Side-chain changes in a nanobody against a VOC family protein

The nanobody covers a largely hydrophobic stretch of strands on its target, a VOC family protein from Alphaproteobacteria, along with a short helix and neighbouring loops. Aromatic and branched side chains make up much of this surface, interspersed with acidic residues and arginines.

Target sequence: MESARPHGIFVWNELNTRDIAGAKAFYAATLGWTFEAMPIEGGADYCIIRHGETRVGGIFVLDGPEFDGVPEHWFSYIAVDDVDARAATVAEAGGAVLRPAFDIAGVGRIAIIRDSRGAVSGWITPAM

Starting nanobody sequence: DVQLVESGGGLVQPGGSLRLSCAASGFISSIDIMGWFRQAPGKEREFIGGIYIILDYIYYAVSVKGRFTISRDNSKNTLYLQMNSLRPEDTAVYYCAALVVIPMMGGVRKMYWGQGTLVTVSS

Folding the sequences together gives this model.
């Protein structure tokens, strides 16, 4: 019997941009998105994307000279029941674990996975 | 923690080449960007280029594009900077850097630095 945890579904998408104000204006005008600042202990507020009452994703700011040249992009996260167990199957299936699973307080346990064709996504076991 | 050790710096004539190495150790599985910075005397630290793990993507600052090449050897956890067609203005201390980012909560970031290796381009 599958656990109560979500598995195999997309649960979060993250816009990676250096121009957060411009991105907000674009998506507000074109898609009717609104934006919510979420306080993060010890850090700057995280920007959450909303469509109506639904949180549809977040915005990561490509801030700092180390991002000079990184293209603007979207990045997707897929919920998995047990990211350690699922990541262990990746190499045999022809993929690679680019970043091993790591706990993030209040969020969950995340690994970065490249599939057999080179596509990269985040796999997350959400915190309860 | 992540530890970074650069090597390969030295004196070279204009038009010459050097290859810098950066060996990474410690908690290297947490790195999102590995890259190179440089700091010339009296100047601010300047980003040169790096590799962004999430995109599997290598990118360069405009000032060095076409002359410098970044590569890595994952089996040795080593990042390389091949510098060609060197000019006197490339004289600087070159630093390897690693950025760790907390995914989905992008407000928490930590940069790790090597101690630097000196490159001098002079006749």
């Amino acid at each position: 019997m599958e656990s109560a945890r979500p598995h195999g579904i997309f649960v979060w998408n993250e816009l990676n941009t250096r121009d957060i104000a411009g991105a907000k204006a674009f998506y507000a005008a074109t898609l009717g998105w609104t934006f919510e600042a979420m306080p993060i202990e010890g850090g700057a507020d995280y920007c959450i994307i909303r469509h109506g009452e639904t949180r549809v994703g977040g915005i990561f700011v490509l801030d700092g000279p180390e991002f000079d040249g990184v293209p603007e992009h979207w990045f997707s996260y897929i919920a998995v029941d047990d990211v350690d167990a699922r990541a262990a199957t990746v190499a045999e299936a022809g993929g690679a674990v680019l970043r091993p699973a790591f706990d993030i307080a209040g969020v969950g346990r995340i690994a970065i996975i490249r599939d057999s064709r080179g596509a990269v996504s985040g796999w997350i076991t959400p915190a309860m | 923690d992540v530890q970074l050790v650069e090597s390969g710096g030295g004196l070279v004539q204009p038009g010459g080449s050097l290859r810098l190495s950066c060996a990474a150790s410690g908690f290297i599985s947490s790195i999102d960007i590995m890259g190179w910075f440089r700091q010339a005397p009296g100047k601010e630290r300047e980003f040169i280029g790096g590799i962004y793990i999430i995109l599997d993507y290598i990118y360069y600052a405009v000032s060095v594009k076409g002359r410098f090449t970044i590569s890595r050897d994952n089996s040795k956890n080593t990042l390389y900077l091949q510098m060609n067609s060197l000019r006197p203005e490339d004289t600087a201390v070159y630093y390897c850097a690693a950025l760790v980012v907390i995914p989905m909560m992008g407000g928490v970031r930590k940069m790790y630095w090597g101690q630097g290796t000196l490159v001098t381009v002079s006749s």

Residues are numbered sequentially along each chain, without an antibody scheme. The binder's CDR1 lies by target Arg99 and Pro100, CDR2 spans the target's Glu66 to Phe75 segment and reaches Arg114, and CDR3 meets target residues including Trp12, Phe60, Tyr77 and Ile104. All structures and outcomes here are computed, and none was measured in a laboratory.

1. M105V shortens a CDR3 methionine that rests against target Val107. Predicted binding is essentially unchanged, so the starting design remains the current lead. The valine only grazes target Ile40 and Tyr46, which suggests that the methionine's contact contributes little.

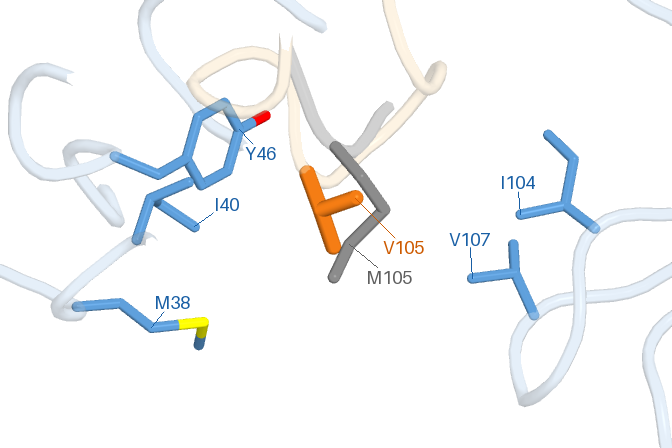
M105V, with the old side chain in gray, the new one in orange, and target residues including Ile40, Tyr46 and Val107 in blue. Only one of the repeated predictions is pictured each time, with dashes for its possible hydrogen bonds; some don't hold up in repeat predictions, and the text doesn't count them.

2. I54V/L55Y alters two CDR2 neighbours: Ile54, which touches target Phe75, and Leu55, which lies against target Pro71 and His73. The pair is expected to hurt badly and is dropped. The variant cannot be placed reliably on the target. Valine may be too short or tyrosine too bulky, but their effects cannot be separated.

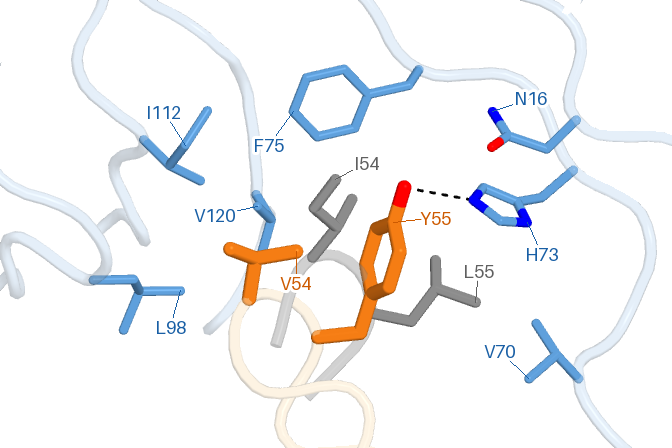
I54V/L55Y among target residues including His73, Phe75 and Ile112.

3. Y57W enlarges a CDR2 ring that sits on target Pro71. The modelled interaction is about as strong as before, and tyrosine stays. Tryptophan reaches target Val70 and His73 as well as Pro71, while other contacts shift and binder Tyr52 loses its packing against His73. The gains and losses may simply cancel.

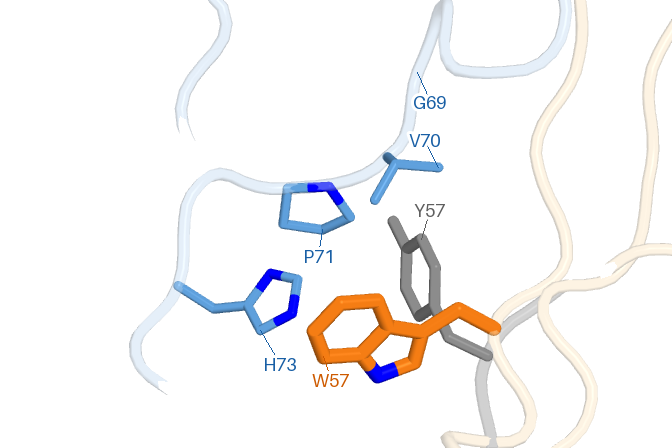
Y57W beside target Gly69, Val70, Pro71 and His73.

4. Y52Q replaces a CDR2 tyrosine nestled against target Phe67, Val70 and His73. This variant is a poorer predicted binder and is set aside. No dependable pose emerges, but a flexible, polar glutamine probably covers this mostly nonpolar patch less well than a ring does.

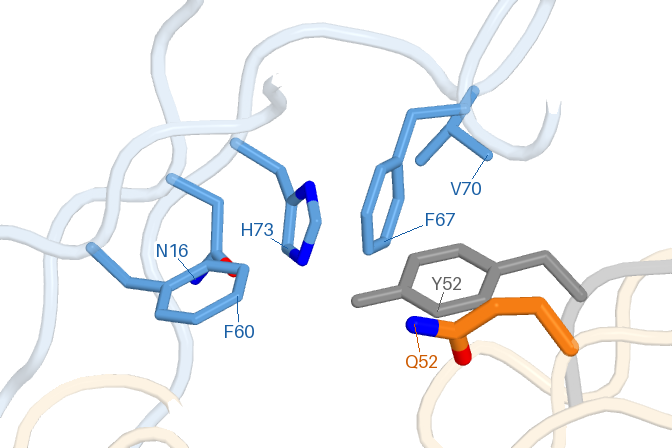
Y52Q with target residues including Phe67, Val70 and His73.

5. Y59A removes a CDR2 ring that lies along target residues Phe67 to Val70 and hydrogen-bonds to the backbone of Glu66. The modelled interface deteriorates sharply, so the current lead stands. The variant's placement is uncertain, though alanine can supply neither the broad surface nor the hydroxyl, a likely cause of the loss.

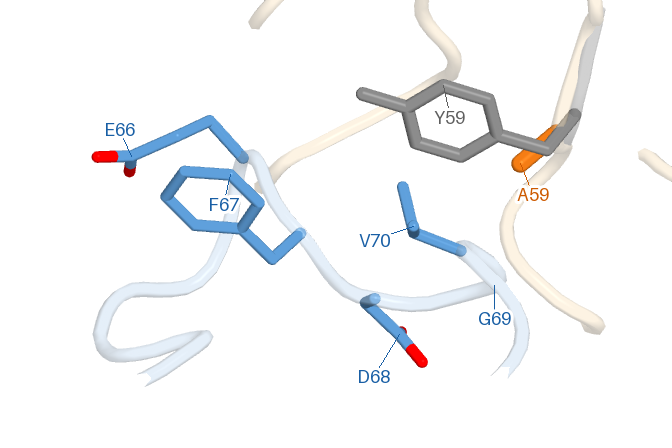
Y59A, laid onto the earlier design's pose, beside target residues Glu66 to Val70.

6. M105K/G107T changes two CDR3 residues: Met105, which touches target Val107, and Gly107, which has no steady partner. Together they are expected to enhance affinity, and this variant becomes the current lead. Binder Lys105 meets target Ile40 and hydrogen-bonds to the backbone of Ala105, while binder Thr107 lies against target Gly43 and Ala44 and bonds to the latter's backbone. Polar side chains plausibly suit the available backbone groups of these loops, although neither change can be credited alone.

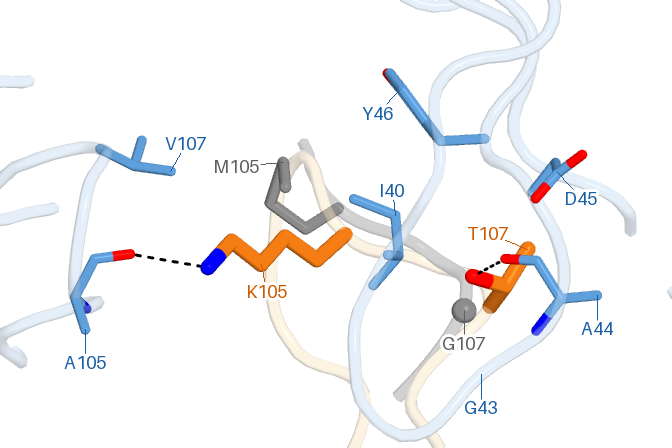
M105K/G107T with target residues including Ile40, Gly43, Ala44 and Ala105.

7. Y59S puts serine in place of the CDR2 tyrosine that spans target Glu66 to Val70. The result is a much poorer predicted binder, and tyrosine is retained. As with alanine, no trustworthy pose is found. A hydroxyl on a short side chain apparently cannot stand in for the ring's reach and packing.

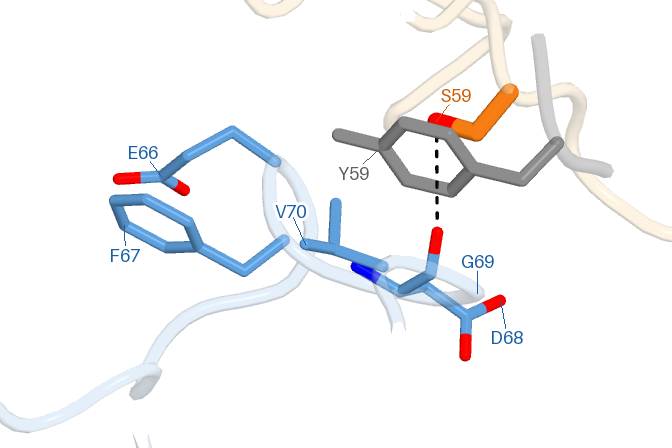
Y59S next to target residues Glu66 to Val70.

8. M111F swaps a CDR3 methionine that leans on target Glu66 for an aromatic residue. The modelled interaction gets weaker, and the change is not kept. Phenylalanine still touches Glu66, and binder Arg109 even gains a salt bridge to target Asp63, so the contacts do not explain the decline.

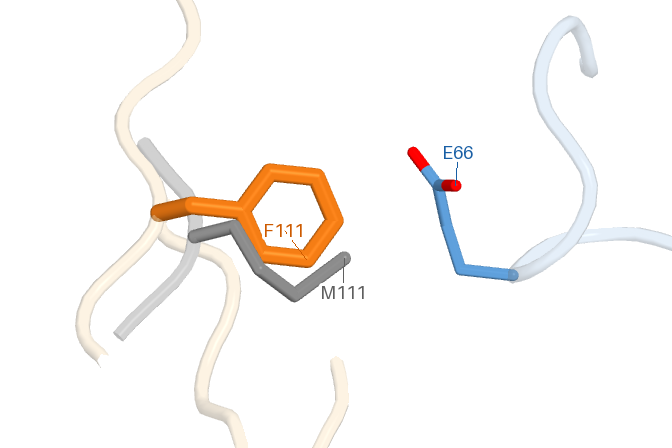
M111F beside target Glu66.

9. L55T places a shorter, more polar residue where the CDR2 leucine meets target Pro71 and His73. It is expected to reduce affinity greatly, leaving the current lead in place. The new contacts cannot be read reliably, but threonine probably lacks the leucine's nonpolar reach.

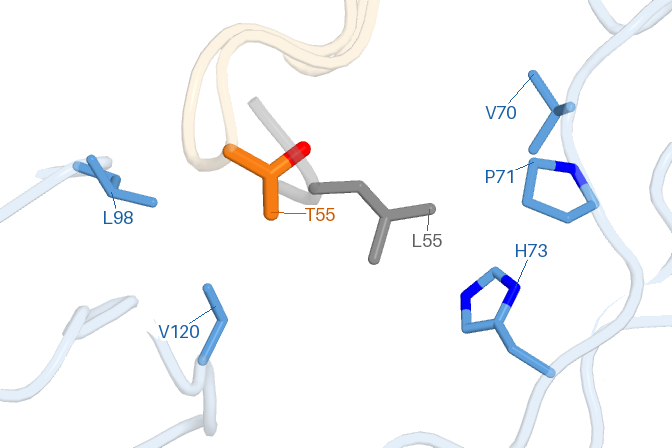
L55T, laid onto the earlier design's pose, with target residues including Pro71, His73 and Val120.

10. L55H exchanges the same leucine, against target Pro71 and His73, for a polar ring. The change is expected to hurt, and leucine stays. Histidine hydrogen-bonds to target His73 and touches both it and Phe75, but leaves Pro71. Taken with threonine, this suggests that a well-fitted hydrophobic side chain is worth more here than an added hydrogen bond.

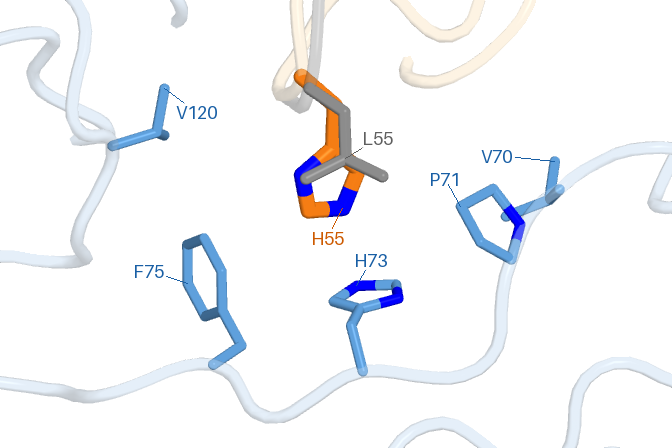
L55H with target residues including Pro71, His73 and Phe75.

11. M111K brings a positive charge to the CDR3 position where methionine touches target Glu66. The modelled interface deteriorates severely, and the variant is discarded. It has no well-defined pose. Although lysine beside glutamate looks attractive, a charge may be costly to accommodate where the methionine packs.

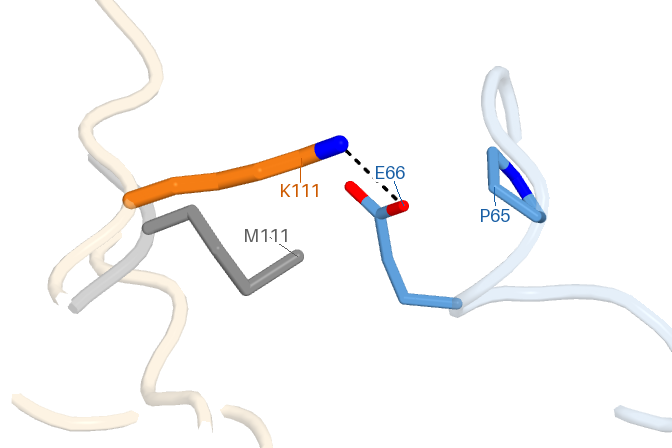
M111K near target Pro65 and Glu66.

12. M111D replaces that methionine, again at target Glu66, with a short acidic residue. Predicted affinity falls steeply, so methionine remains. The binder's position is again unresolved. Repulsion from Glu66 could contribute, but the losses with lysine and phenylalanine point to a broader preference for a flexible, uncharged side chain.

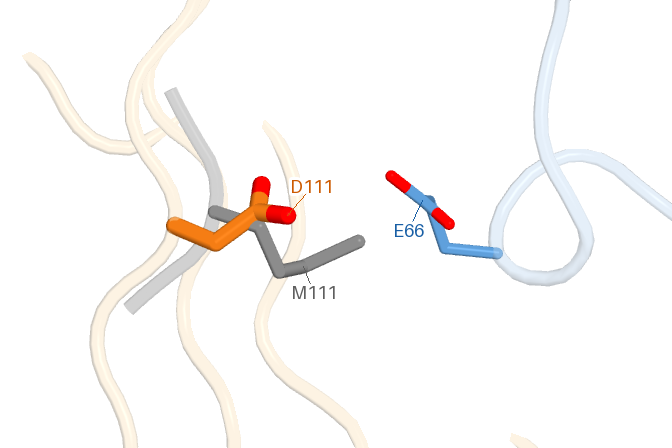
M111D beside target Glu66.

13. R109W replaces a CDR3 arginine that hydrogen-bonds to the backbone of target Val61 and Asp63. The modelled interaction gets far weaker, and the current lead is unchanged. No reliable complex is obtained. A rigid tryptophan with a single donor probably cannot bridge backbone carbonyls as arginine's guanidinium group can.

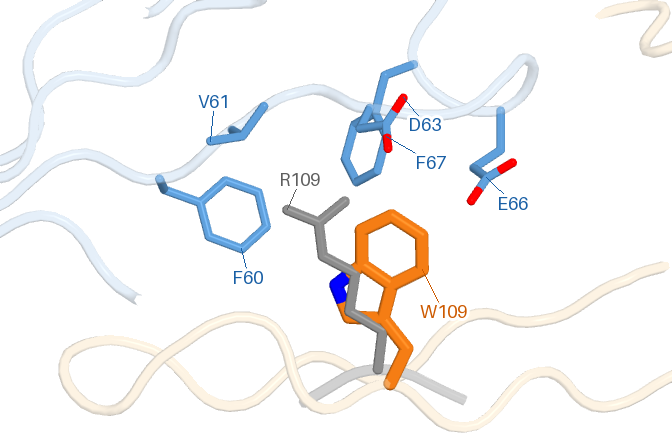
R109W with target residues including Phe60, Val61 and Asp63.

14. I54L moves the branch point of a CDR2 side chain that, in the current lead, touches target Phe75 and Ile112. The modelled interface improves, and the change is carried forward. Leucine keeps the Phe75 contact, binder Ile53 takes up target Ile112, and binder Tyr52 gains a hydrogen bond to target His73 while losing touch with Phe67. The new shape may let CDR2 settle more comfortably without giving up hydrophobic character.

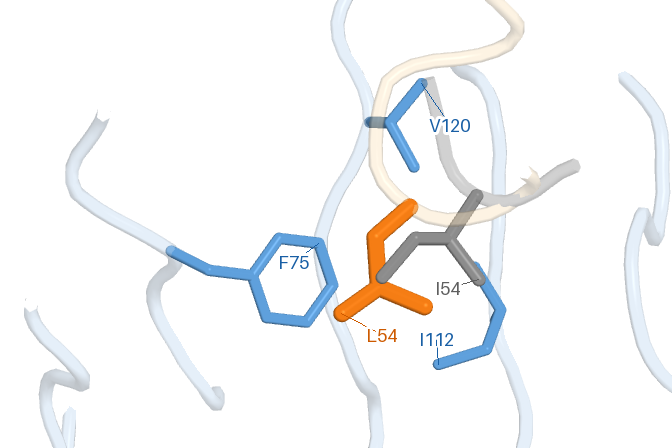
I54L with target Phe75, Ile112 and Val120.

15. D32S removes a CDR1 aspartate that forms a salt bridge with target Arg99. The variant is a better predicted binder and becomes the current lead. Serine has no lasting target contact, but binder Ile53 moves from target Ile112 to Arg99, and binder Leu54 picks up Ile112. Meanwhile, binder Lys105 leaves target Ile40, binder Thr107 loses its bond to target Ala44, and framework Arg72 comes near the like-charged target Arg114. These mixed shifts give no clear explanation, though the repacking may be worth more than the salt bridge.

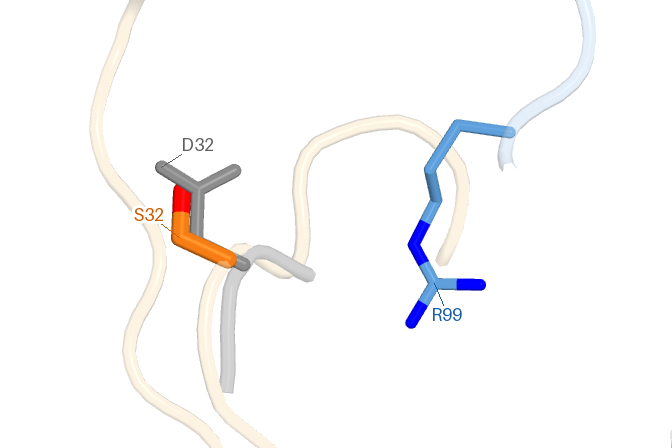
D32S beside target Arg99.

The best design of the series carries D32S/I54L/M105K/G107T. It is a far better predicted binder than the start, and its interface is modelled with confidence.

Final nanobody sequence: DVQLVESGGGLVQPGGSLRLSCAASGFISSISIMGWFRQAPGKEREFIGGIYILLDYIYYAVSVKGRFTISRDNSKNTLYLQMNSLRPEDTAVYYCAALVVIPMKGTVRKMYWGQGTLVTVSS

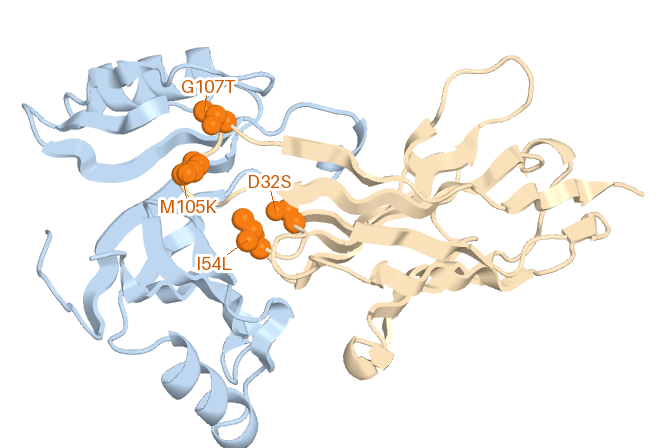
The whole final complex, with the target in pale blue, the binder in pale orange and the side chains that differ from the start as orange spheres.

Against this target, the predictions favor a CDR2 with aromatic rings at 52 and 59 to cover the target's Glu66 to His73 segment, and leucines at 54 and 55 to fit against target Pro71, His73, Phe75 and Ile112. Binder position 57 accepts either tyrosine or tryptophan. In CDR3 they favor arginine at 109 for bonding to the target backbone, a flexible, uncharged methionine at 111, and lysine at 105 together with threonine at 107. In CDR1, a small neutral serine at 32 is preferred to the salt-bridging aspartate. The predictions argue against small residues at binder position 59, glutamine at 52, polar residues at 55, tryptophan at 109, and either a charge or phenylalanine at 111.